# Reading an antibody interface on an Asp23 family protein

Target, an Asp23 family protein from Anoxybacillus (possibly one domain of it): MRRYDAACATVATVVMMCLKERLEVVSEESTVDVQFRGLDRCTVTIALVMKSSAPVVSVCKEVQKEIVEEIRILTPFIVEHVHLIVKKLILEKTNA

Starting antibody Fv, with VH and VL each numbered sequentially from 1: VH: QVQLRESGPGLVKPSQTLSLTCTVSGDSISSTGNQWNWIRQRPGRGLEWIGYIFGFRITNYNPSLRSRIAISLETAKNQLSLRLSSVSAADTAIYYCARQRLRRISGVPVHLFDFWGQGTLVTVSS VL: DIQMTQSPSSLSASVGDRVTITCRASHNIGNFLNWYQQKPGKAPKLLIYAASRLQSGVPSRFSGSGSRTDFTLTISSLQPEDFAAYYCQQTYQFPLTFGQGTRLEIK

The two are predicted to dock like this:
């Protein structure tokens, strides 16, 4: 595997693990794109699928902060930008 | 029941390459959420982080040793490996492998070495 | 690199004593600080993570406090099995660094 593909896949793994921790996010339907500038700097673009009841703006701000922090701690990479796009809101079942 | 066990030569001559393996049981070495680390302890000294391998084999090494280190995975044997080239008496130490996982406990990110091997002594001597 | 300085380097104490060990970081590391115990011939064992959180299975006589640059490990009533070396470790940035260690010995 080329280093570029390995770096992208590694960052994407961290991002997906962060998304899985969020109850407001449907991580299985969300997608992550990672692009590097040089060897160590990356931009993360996420198409999020969220539950319709989620407080979207506050959750997205929290997710961005968590992703930057976890990439800094778990990898040698520097996140330059985290772009979040809310692709879809999914209706919850009637269980509340 | 994750268990880690280091193995290596015990004695290495100066200028040679030190090669160690860490055998993992109770977990898969190829799980991309695990960060596999090498740490050493020189006689009469504290702990020194050597480096890790994480995700899709992304490595990160201590700058003080970086030119001499190679960390790799041997997935067929479920093993983590360390190679340290051009050794000297200063590399005599107990070498540990250790695991770190990304996880949260009660909303707090947890960044810690949760499982360690027992350590293996490597002596560099003529 | 973030330098971690422990104090004292060694100390002698008796069973039942209250023991305090300090760790100072050269940079603000928030609460990204772990404490480990190491007994002779054994691998380090995690005691405290995130500066103050007790690892599962660790006796409640161990506690951690502090943030930013100044951190403390306290053993409220020393037991025979607590005679060991203790290390702090920052998890804020690479390279990961440890304090030089504190040896806790029987008086």
């Amino acid at each position: 595997m080329r280093r570029y593909d390995a770096a992208c896949a590694t960052v994407a793994t961290v991002v997906m693990m962060c998304l899985k921790e969020r109850l407001e996010v449907v991580s299985e339907e969300s997608t992550v794109d990672v692009q590097f500038r040089g060897l160590d700097r990356c931009t993360v673009t996420i198409a999020l699928v969220m539950k319709s009841s989620a407080p979207v703006v506050s959750v997205c701000k929290e997710v961005q902060k968590e992703i930057v922090e976890e990439i800094r701690i778990l990898t040698p990479f520097i996140v330059e930008h985290v772009h979040l796009i809310v692709k879809k809101l999914i209706l919850e079942k009637t269980n509340a | 029941q994750v268990q880690l066990r280091e193995s290596g030569p015990g004695l290495v001559k100066p200028s040679q390459t030190l090669s160690l393996t860490c055998t993992v049981s109770g977990d898969s070495i190829s799980s991309t959420g695990n960060q596999w680390n090498w740490i050493r302890q020189r006689p009469g000294r504290g702990l020194e982080w050597i480096g890790y391998i994480f995700g899709f084999r992304i490595t990160n090494y201590n700058p003080s040793l970086r030119s001499r280190i190679a960390i790799s995975l041997e997935t067929a044997k479920n093993q983590l490996s360390l190679r340290l080239s051009s050794v000297s008496a200063a590399d005599t130490a107990i070498y540990y492998c250790a695991r770190q996982r990304l996880r949260r406990i009660s909303g707090v990110p947890v960044h810690l070495f949760d499982f360690w091997g027992q350590g293996t002594l490597v002596t560099v001597s003529s | 690199d973030i330098q971690m300085t422990q104090s004292p380097s060694s100390l002698s104490a008796s069973v039942g004593d209250r023991v305090t060990i300090t760790c100072r970081a050269s940079h603000n590391i928030g609460n990204f600080l772990n404490w480990y115990q190491q007994k002779p011939g054994k691998a380090p064992k995690l005691l405290i993570y995130a500066a103050s959180r007790l690892q599962s299975g660790v006796p409640s006589r161990f506690s951690g406090s502090g943030s930013r640059t100044d951190f403390t490990l306290t053993i409220s009533s020393l037991q025979p099995e607590d005679f060991a070396a203790y290390y702090c470790q920052q998890t804020y940035q690479f390279p990961l660094t440890f304090g030089q260690g504190t040896r806790l010995e029987i008086k």

Every structure and every outcome here comes from a structure prediction model; no binding has been measured.

## 1. One position in CDR-H3, one in CDR-L1

What happens when VH Leu102Phe is combined with VL Phe32Arg?

Result: The pair is favored by the calculation, and this design becomes the incumbent. VH Leu102 packs on the target's Met17, Glu70 and Leu74; Phe102 keeps all three and adds Cys18 and Glu21. VL Phe32 packs on target Ile73, whereas Arg32 forms a salt bridge with Glu69, despite sitting near the like-charged Arg72. The larger ring and the new charge pair may both help, but the trial cannot separate them.

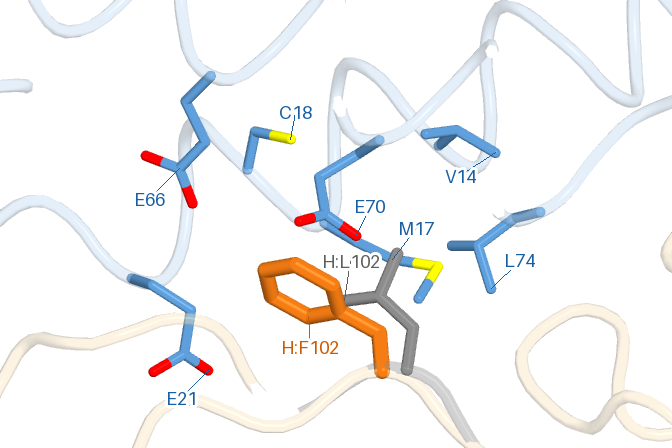
VH Leu102Phe with target residues Met17, Cys18, Glu21, Glu70 and Leu74 among those drawn; the old side chain is gray, the new one orange and the target blue. The close-ups each come from a single predicted structure, whose polar contacts are dashed; the text goes by what most predictions agree on, which may be fewer bonds.

## 2. Two positions in CDR-H2, two in CDR-L3

Can the design take VH Tyr52Phe/Phe56Leu together with VL Thr91Ser/Tyr92Asn?

Result: The modelled interaction gets much weaker, so the incumbent stays. VH Phe56 packs on target Met1, Ala6 and Ala9, and its backbone hydrogen-bonds to Thr10; Leu56 holds none of these. VH Tyr52 gives up its side-chain hydrogen bonds to the backbone of Leu74 and Thr75, as expected for phenylalanine, which has no hydroxyl. In VL, Asn92 keeps the backbone hydrogen bond to Arg72 but not the packing, and position 91 hardly changes. The loss belongs to the group, not to any one member.

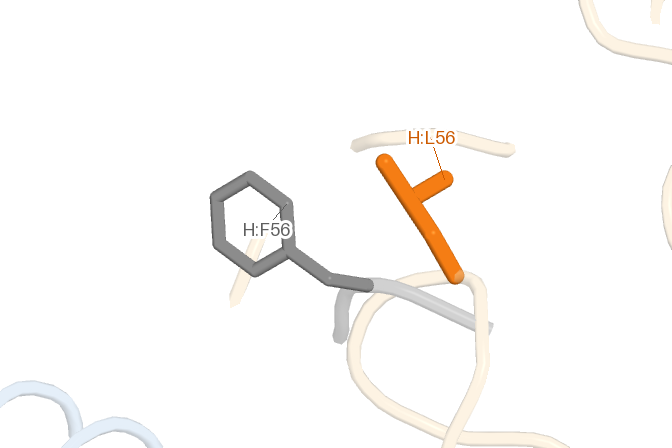
VH Phe56Leu, with the old binder laid onto the new pose; no target residue is close enough to be drawn.

## 3. Neighboring positions in CDR-H3

Do two added positive charges, VH Gly107Arg/Val108Arg, suit this surface?

Result: This design is predicted to bind more weakly, and the incumbent stays. Neither original residue has a steady target contact. Arg107 now packs against the target's Arg22, while Arg108 finds no steady partner. Like charges in close quarters probably cost something here, with no new salt bridge to offset them.

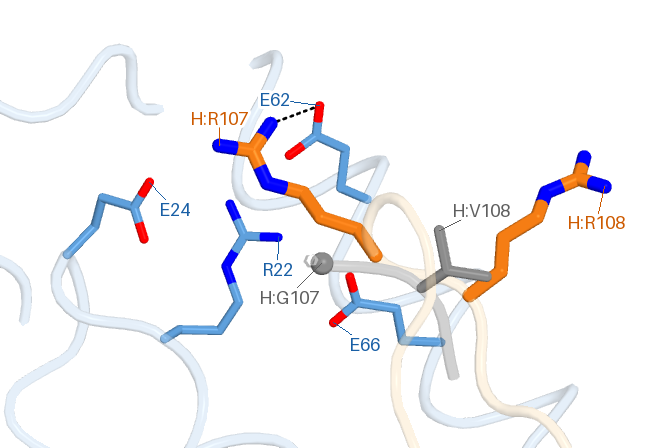
VH Gly107Arg/Val108Arg near target residues Arg22, Glu24, Glu62 and Glu66, with the old binder laid onto the new pose.

## 4. Three heavy-chain loops and CDR-L3

How does the model respond to VH Gly33Ser/Tyr52Val/Phe102Met with VL Tyr92Arg?

Result: The calculation strongly disfavors it, and the incumbent stays. At stake are the hydrogen bonds of VH Tyr52 to the backbone of target Leu74 and Thr75, the broad packing of VH Phe102, and the contacts of VL Tyr92 with Arg72. The model offers no reliable placement for the variant, so the new contacts can't be read and no single replacement can be blamed.

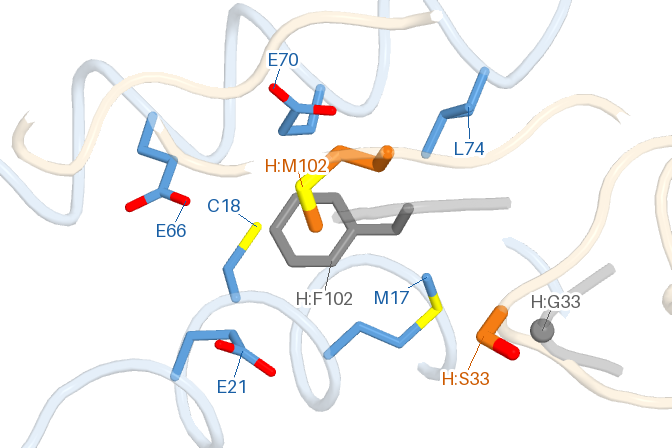
VH Gly33Ser and Phe102Met laid onto the earlier design's pose, near target residues Met17, Cys18, Glu21, Glu66, Glu70 and Leu74.

## 5. Two larger side chains in CDR-H1

Is there room for VH Thr32Trp/Gln35Arg?

Result: Apparently not: predicted binding is far weaker, and the incumbent stays. VH Thr32 only grazes target Thr13, but the Gln35 side chain hydrogen-bonds to the backbone of Leu74. Both newcomers are much bulkier, which may be hard to fit. That remains a guess, because the variant has no trustworthy pose.

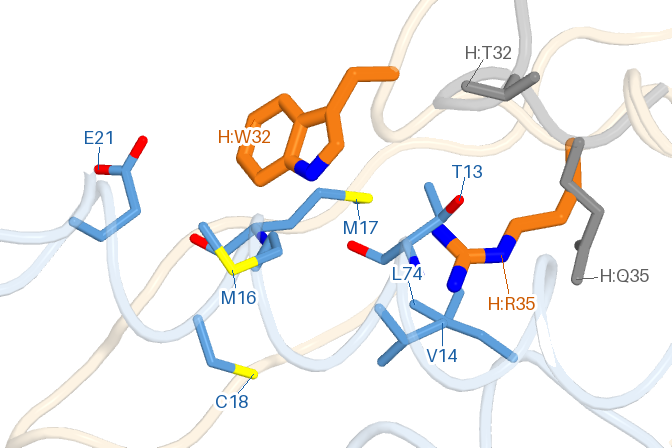
VH Thr32Trp/Gln35Arg laid onto the earlier design's pose, with Thr13, Val14, Met17 and Leu74 among the target residues drawn.

## 6. Two positions on each chain

What do VH Gly33Glu/Thr59Ile and VL Arg32Leu/Phe94Tyr do together?

Result: The modelled interaction weakens greatly, leaving the incumbent in place. VL Leu32 is uncharged, so it cannot keep Arg32's salt bridge with target Glu69. The other original residues touch the target modestly: VH Gly33 lightly at Met17, VH Thr59 lightly at Pro76, and VL Phe94 by packing on Ile73. With no dependable pose, the four effects cannot be told apart.

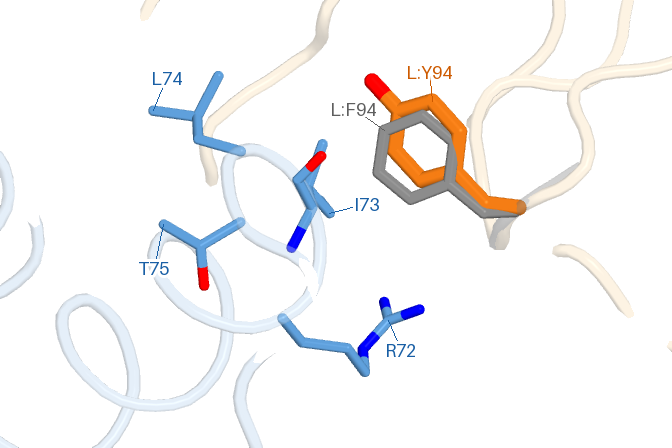
VL Phe94Tyr laid onto the earlier design's pose, near target residues Arg72, Ile73, Leu74 and Thr75.

## 7. CDR-H2 and CDR-L3 again

Can VH Phe56Ile be paired with VL Tyr92Asp?

Result: This design is predicted to bind far more weakly; the incumbent stays. VL Asp92 does gain a salt bridge with the target's Arg72 and keeps the backbone hydrogen bond there. VH Ile56, however, holds no steady contact where Phe56 packs on Met1, Ala6 and Ala9, and the whole pose shifts. The new charge pair evidently doesn't make up for what changes elsewhere.

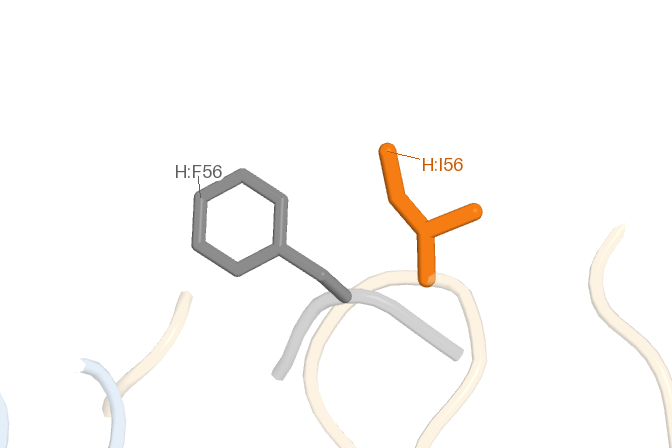
VH Phe56Ile, with the old binder laid onto the new pose; no target residue is close enough to be drawn.

## 8. Adjacent positions in CDR-H2

Does VH Gly55Ser/Phe56Leu preserve the loop's role?

Result: The calculation disfavors this pair by a wide margin, and the incumbent stays. VH Gly55 lies lightly against target Thr10, next to the well-packed Phe56. Leucine is smaller than phenylalanine and lacks its ring, so it may fill the site less well, but the added serine could matter too. The predicted placement is too uncertain to decide.

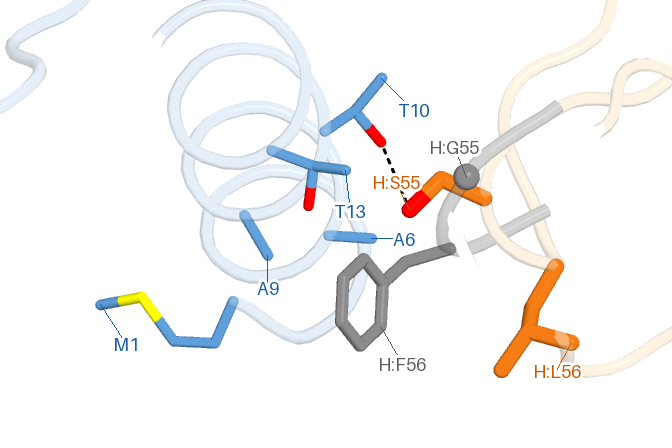
VH Gly55Ser/Phe56Leu with target residues Met1, Ala6, Ala9, Thr10 and Thr13.

## 9. CDR-H1, CDR-H2 and both light-chain contact loops

Can VH Gln35Trp/Tyr52Leu and VL Arg32Leu/Tyr92Glu work as a set?

Result: Predicted binding falls sharply, and the incumbent stays. VH Gln35 and Tyr52 both use their side chains to hydrogen-bond to the backbone of target Leu74. Leucine cannot do so, and VL Leu32 cannot maintain a salt bridge with Glu69. Those losses are plausible contributors, though the variant's pose is unreliable.

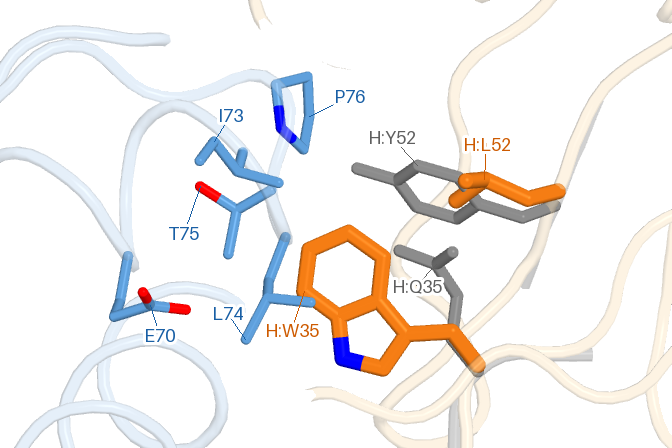
VH Gln35Trp/Tyr52Leu laid onto the earlier design's pose, near target residues Glu70, Ile73, Leu74, Thr75 and Pro76.

## 10. A broad exchange of side chains

How much changes with VH Phe54Glu/Gln100His/Arg104Lys and VL Tyr92Gly?

Result: Almost nothing in the prediction; the design is level with the incumbent, which stays. VH Phe54 packs on target Thr10, Val14, Leu74 and Thr75, while Glu54 has only a hydrogen bond to Thr10. VH Lys104 retains the salt bridge with Glu66, as its matching positive charge allows, and hydrogen-bonds to the backbone of Cys18. VH His100 makes no steady contact. VL Gly92 keeps the backbone hydrogen bond to Arg72, and VL Arg32 gains a salt bridge with Glu70. Gains and losses seem to balance.

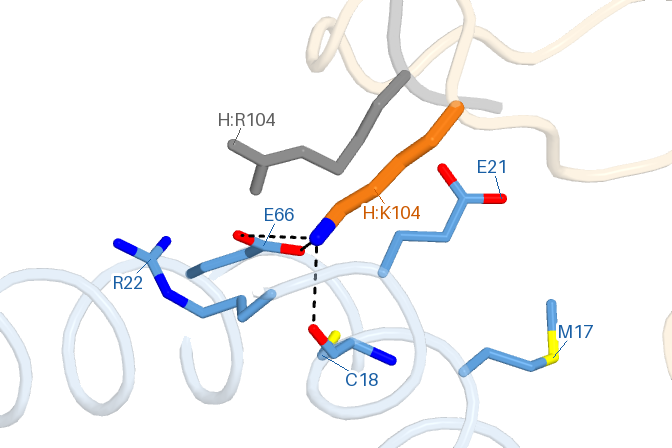
VH Arg104Lys with target residues Met17, Cys18, Glu21, Arg22 and Glu66.

## 11. Four heavy-chain positions

What follows from VH Gln35Leu/Gly55Lys/Asn60Asp/Arg104Ala?

Result: The modelled interaction is much weaker, and the incumbent stays. Alanine has no charge with which to keep VH Arg104's salt bridge to target Glu66. VH Leu35 likewise cannot supply Gln35's side-chain hydrogen bond to the Leu74 backbone. VH Asn60 packs on Pro76, and Gly55 brushes Thr10. No confident arrangement emerges, so the share of each replacement is unknown.

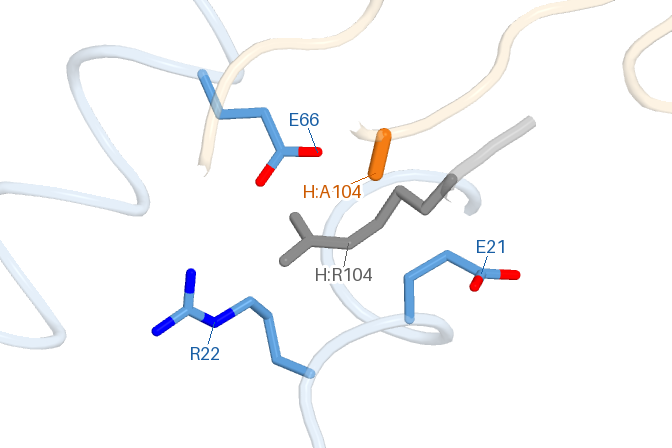
VH Arg104Ala laid onto the earlier design's pose, near target residues Glu21, Arg22 and Glu66.

## 12. Aromatic positions in CDR-H3 and CDR-L3

Is VH Phe102Ile/VL Phe94Trp an even trade?

Result: Roughly, yes: predicted binding is about unchanged, and the incumbent stays. VH Ile102 loses Phe102's contacts with target Met17, Cys18 and Glu21 but still packs on Glu70 and Leu74, and adds Ile73. VL Trp94 still packs on Ile73 and gains a side-chain hydrogen bond to the backbone of Arg72. The lost packing may be offset by that new bond and others nearby.

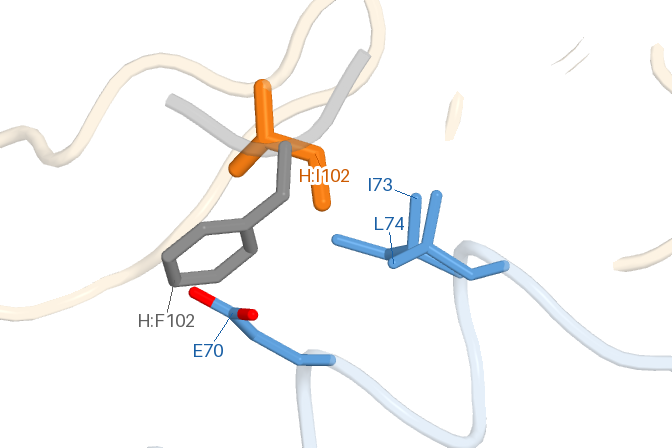
VH Phe102Ile near target residues Glu70, Ile73 and Leu74, with the old binder laid onto the new pose.

## 13. CDR-H3 and CDR-L3 together

What does the model make of VH Gly107Arg/His111Leu with VL Thr91Ser/Phe94Tyr?

Result: It is predicted to bind more tightly, and it replaces the incumbent. VH Arg107 again lies near the target's Arg22, but unlike in Trial 3 it also forms a salt bridge with Glu66. VH Arg104 now pairs with Glu70 instead of Glu66. VL Tyr94 keeps the packing on Ile73 and adds a side-chain hydrogen bond to that residue's backbone. VH Leu111 still packs on Ile73, though His111's hydrogen bond to Glu70 is gone, and VL Ser91 changes little. The added charge pairing probably helps, but credit belongs to the set.

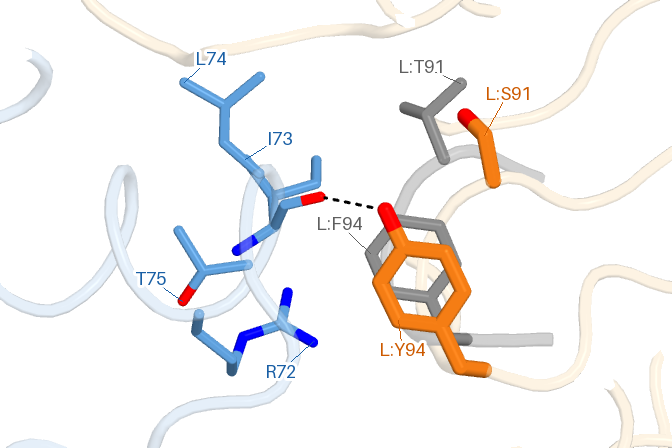
VL Thr91Ser/Phe94Tyr with target residues Arg72, Ile73, Leu74 and Thr75.

## 14. Four positions across both chains

Will the new incumbent accept VH Gly33Arg/Gly55Asn/Leu111Phe and VL Ser91Asn?

Result: The calculation heavily disfavors the change, so the incumbent stays. VH Leu111 packs on target Ile73; the other three original residues make only glancing contacts. All four newcomers are larger, and crowding is one possible cause, but the model gives no dependable pose to test it.

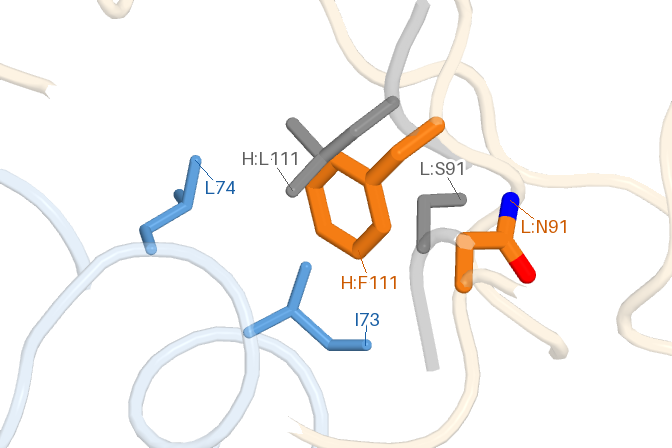
VH Leu111Phe and VL Ser91Asn with target residues Ile73 and Leu74.

## 15. CDR-H1, CDR-H2 and the light chain

Can VH Gly33Ser/Phe54Tyr be joined to VL Arg32Tyr/Tyr94Leu?

Result: Predicted binding drops a long way, and the incumbent stays. VH Tyr54 keeps most of Phe54's packing, losing only target Val14. VL Tyr32 replaces a salt bridge to Glu69 with a hydrogen bond, and VL Leu94 moves from Ile73 to Pro76, without Tyr94's hydrogen bond. The pose also shifts, and VH Arg107 loses its packing on Arg22 and Glu66. Lost polar contacts may contribute, but they don't clearly explain so large a fall.

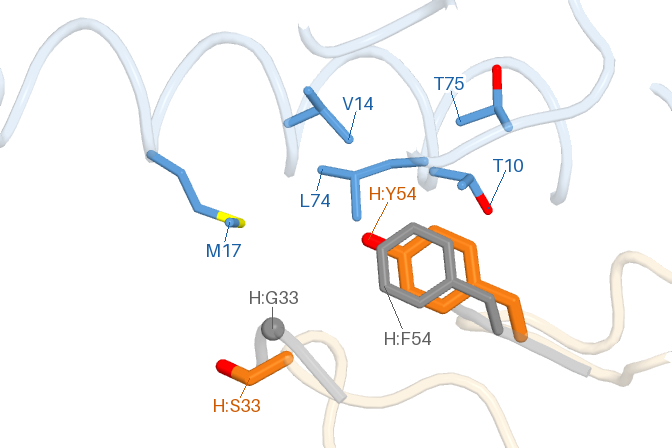
VH Gly33Ser/Phe54Tyr with target residues Thr10, Val14, Met17, Leu74 and Thr75.

## 16. A CDR-H2 aromatic and a small CDR-L3 residue

What if the replacements are VH Phe54Leu and VL Ser91Gly?

Result: The modelled interaction becomes far weaker, and the incumbent stays. VH Phe54 packs on target Thr10, Val14, Leu74 and Thr75; Leu54 only skims Thr10 and Leu74. VL position 91 touches Ile73 lightly either way. The smaller, non-aromatic leucine probably fills this site less well, though the two replacements are not tested apart.

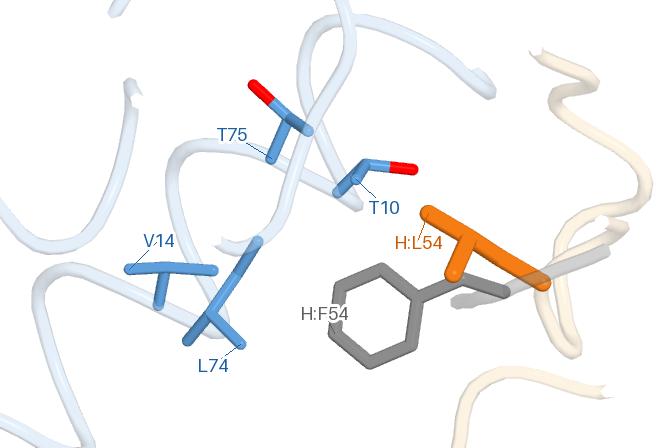
VH Phe54Leu with target residues Thr10, Val14, Leu74 and Thr75.

## 17. CDR-H3 and the Arg72 contact

Does VH Val108Arg/VL Tyr92Asn shift the balance?

Result: Hardly; the prediction is about level, and the incumbent stays. VH Arg108 gains a salt bridge with target Glu69, but Arg107 loses its own with Glu66, and Phe102 stops packing on Glu70. VL Asn92 retains the backbone hydrogen bond to Arg72 and adds another from its side chain. One charge pair seems to be exchanged for another.

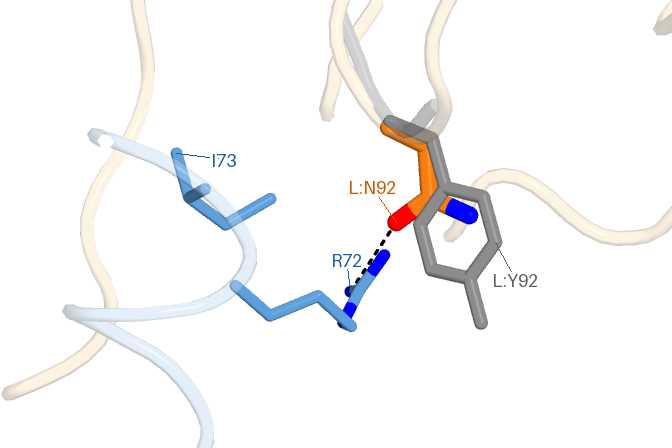
VL Tyr92Asn with target residues Arg72 and Ile73.

## 18. Three CDR-H2 positions and one in CDR-H3

How do VH Phe54Met/Phe56Ser/Asn60Phe/Pro109Trp fare?

Result: This design is predicted to bind more weakly, and the incumbent stays. VH Met54 packs only on target Thr10, and the small, polar Ser56 merely grazes Ala6 and Thr10. Phe60 still packs on Pro76. Trp109 gains a hydrogen bond to Glu70 but leaves Glu69 and Ile73. Reduced packing in CDR-H2 is a likely factor, not an isolated one.

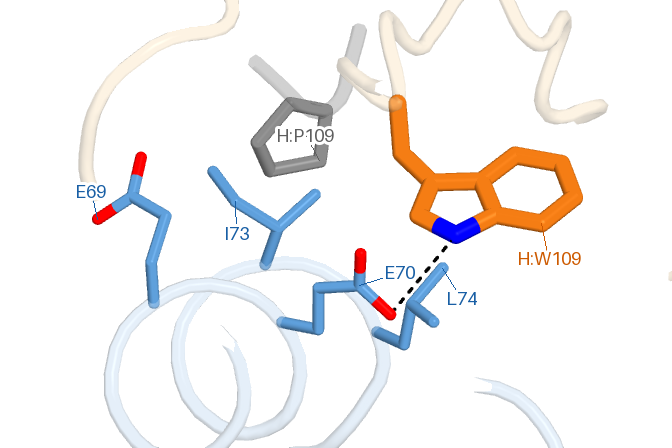
VH Pro109Trp with target residues Glu69, Glu70, Ile73 and Leu74.

## The best design

The design from Trial 13 remains the best, and is predicted to bind more tightly than the start. It carries VH Leu102Phe/Gly107Arg/His111Leu and VL Phe32Arg/Thr91Ser/Phe94Tyr.

Best design, VH and VL: VH: QVQLRESGPGLVKPSQTLSLTCTVSGDSISSTGNQWNWIRQRPGRGLEWIGYIFGFRITNYNPSLRSRIAISLETAKNQLSLRLSSVSAADTAIYYCARQRFRRISRVPVLLFDFWGQGTLVTVSS VL: DIQMTQSPSSLSASVGDRVTITCRASHNIGNRLNWYQQKPGKAPKLLIYAASRLQSGVPSRFSGSGSRTDFTLTISSLQPEDFAAYYCQQSYQYPLTFGQGTRLEIK

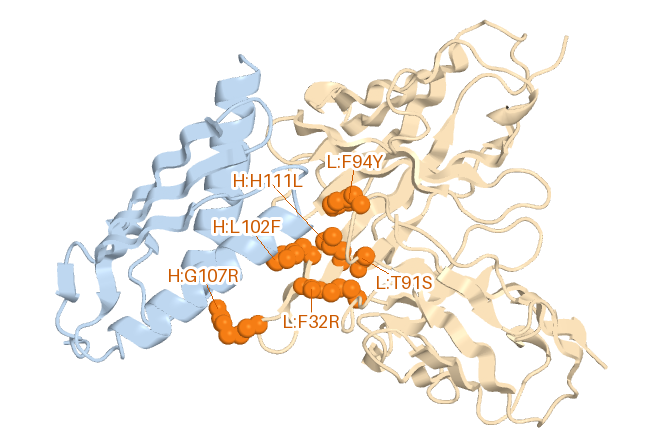
The whole final complex, with the target pale blue, the binder pale orange, and side chains that differ from the start shown as orange spheres.

## What this target wants from a binder

The predictions favor an aromatic anchor in CDR-H2. VH Phe56 sits against target Met1, Ala6 and Ala9, and every design that replaces it, with leucine, isoleucine or serine, is weaker, always alongside other changes. VH Phe54 also seems best left as it is, with less certainty: leucine, tyrosine and methionine appear in weaker designs, yet glutamate appears in one that holds level.

Near Leu74, they favor side chains that can hydrogen-bond to the target's backbone: VH Gln35 and Tyr52. No replacement tried at either position appears in a successful design. VH Gly33 and Gly55 are also best kept small, since every design that enlarges them does far worse, though never through that change alone.

The target's glutamates, Glu21, Glu66, Glu69 and Glu70, favor positive charge from VH Arg104 and Arg107 and VL Arg32. Lysine at VH 104 is tolerated in a level design. Placement matters: arginine at VH 107 appears in a weaker design when it meets only Arg22, and in a stronger one when it also reaches Glu66.

VH 102 suits phenylalanine, and isoleucine appears in a level design. VL 94 favors an aromatic residue on Ile73, with tyrosine in the best design. VL 92 is more forgiving, because its hydrogen bond to Arg72 comes from the backbone; glycine and asparagine there both occur in level designs. What the predictions advise against is trimming the CDR-H2 aromatics, crowding the glycines, or adding arginines without a glutamate in reach.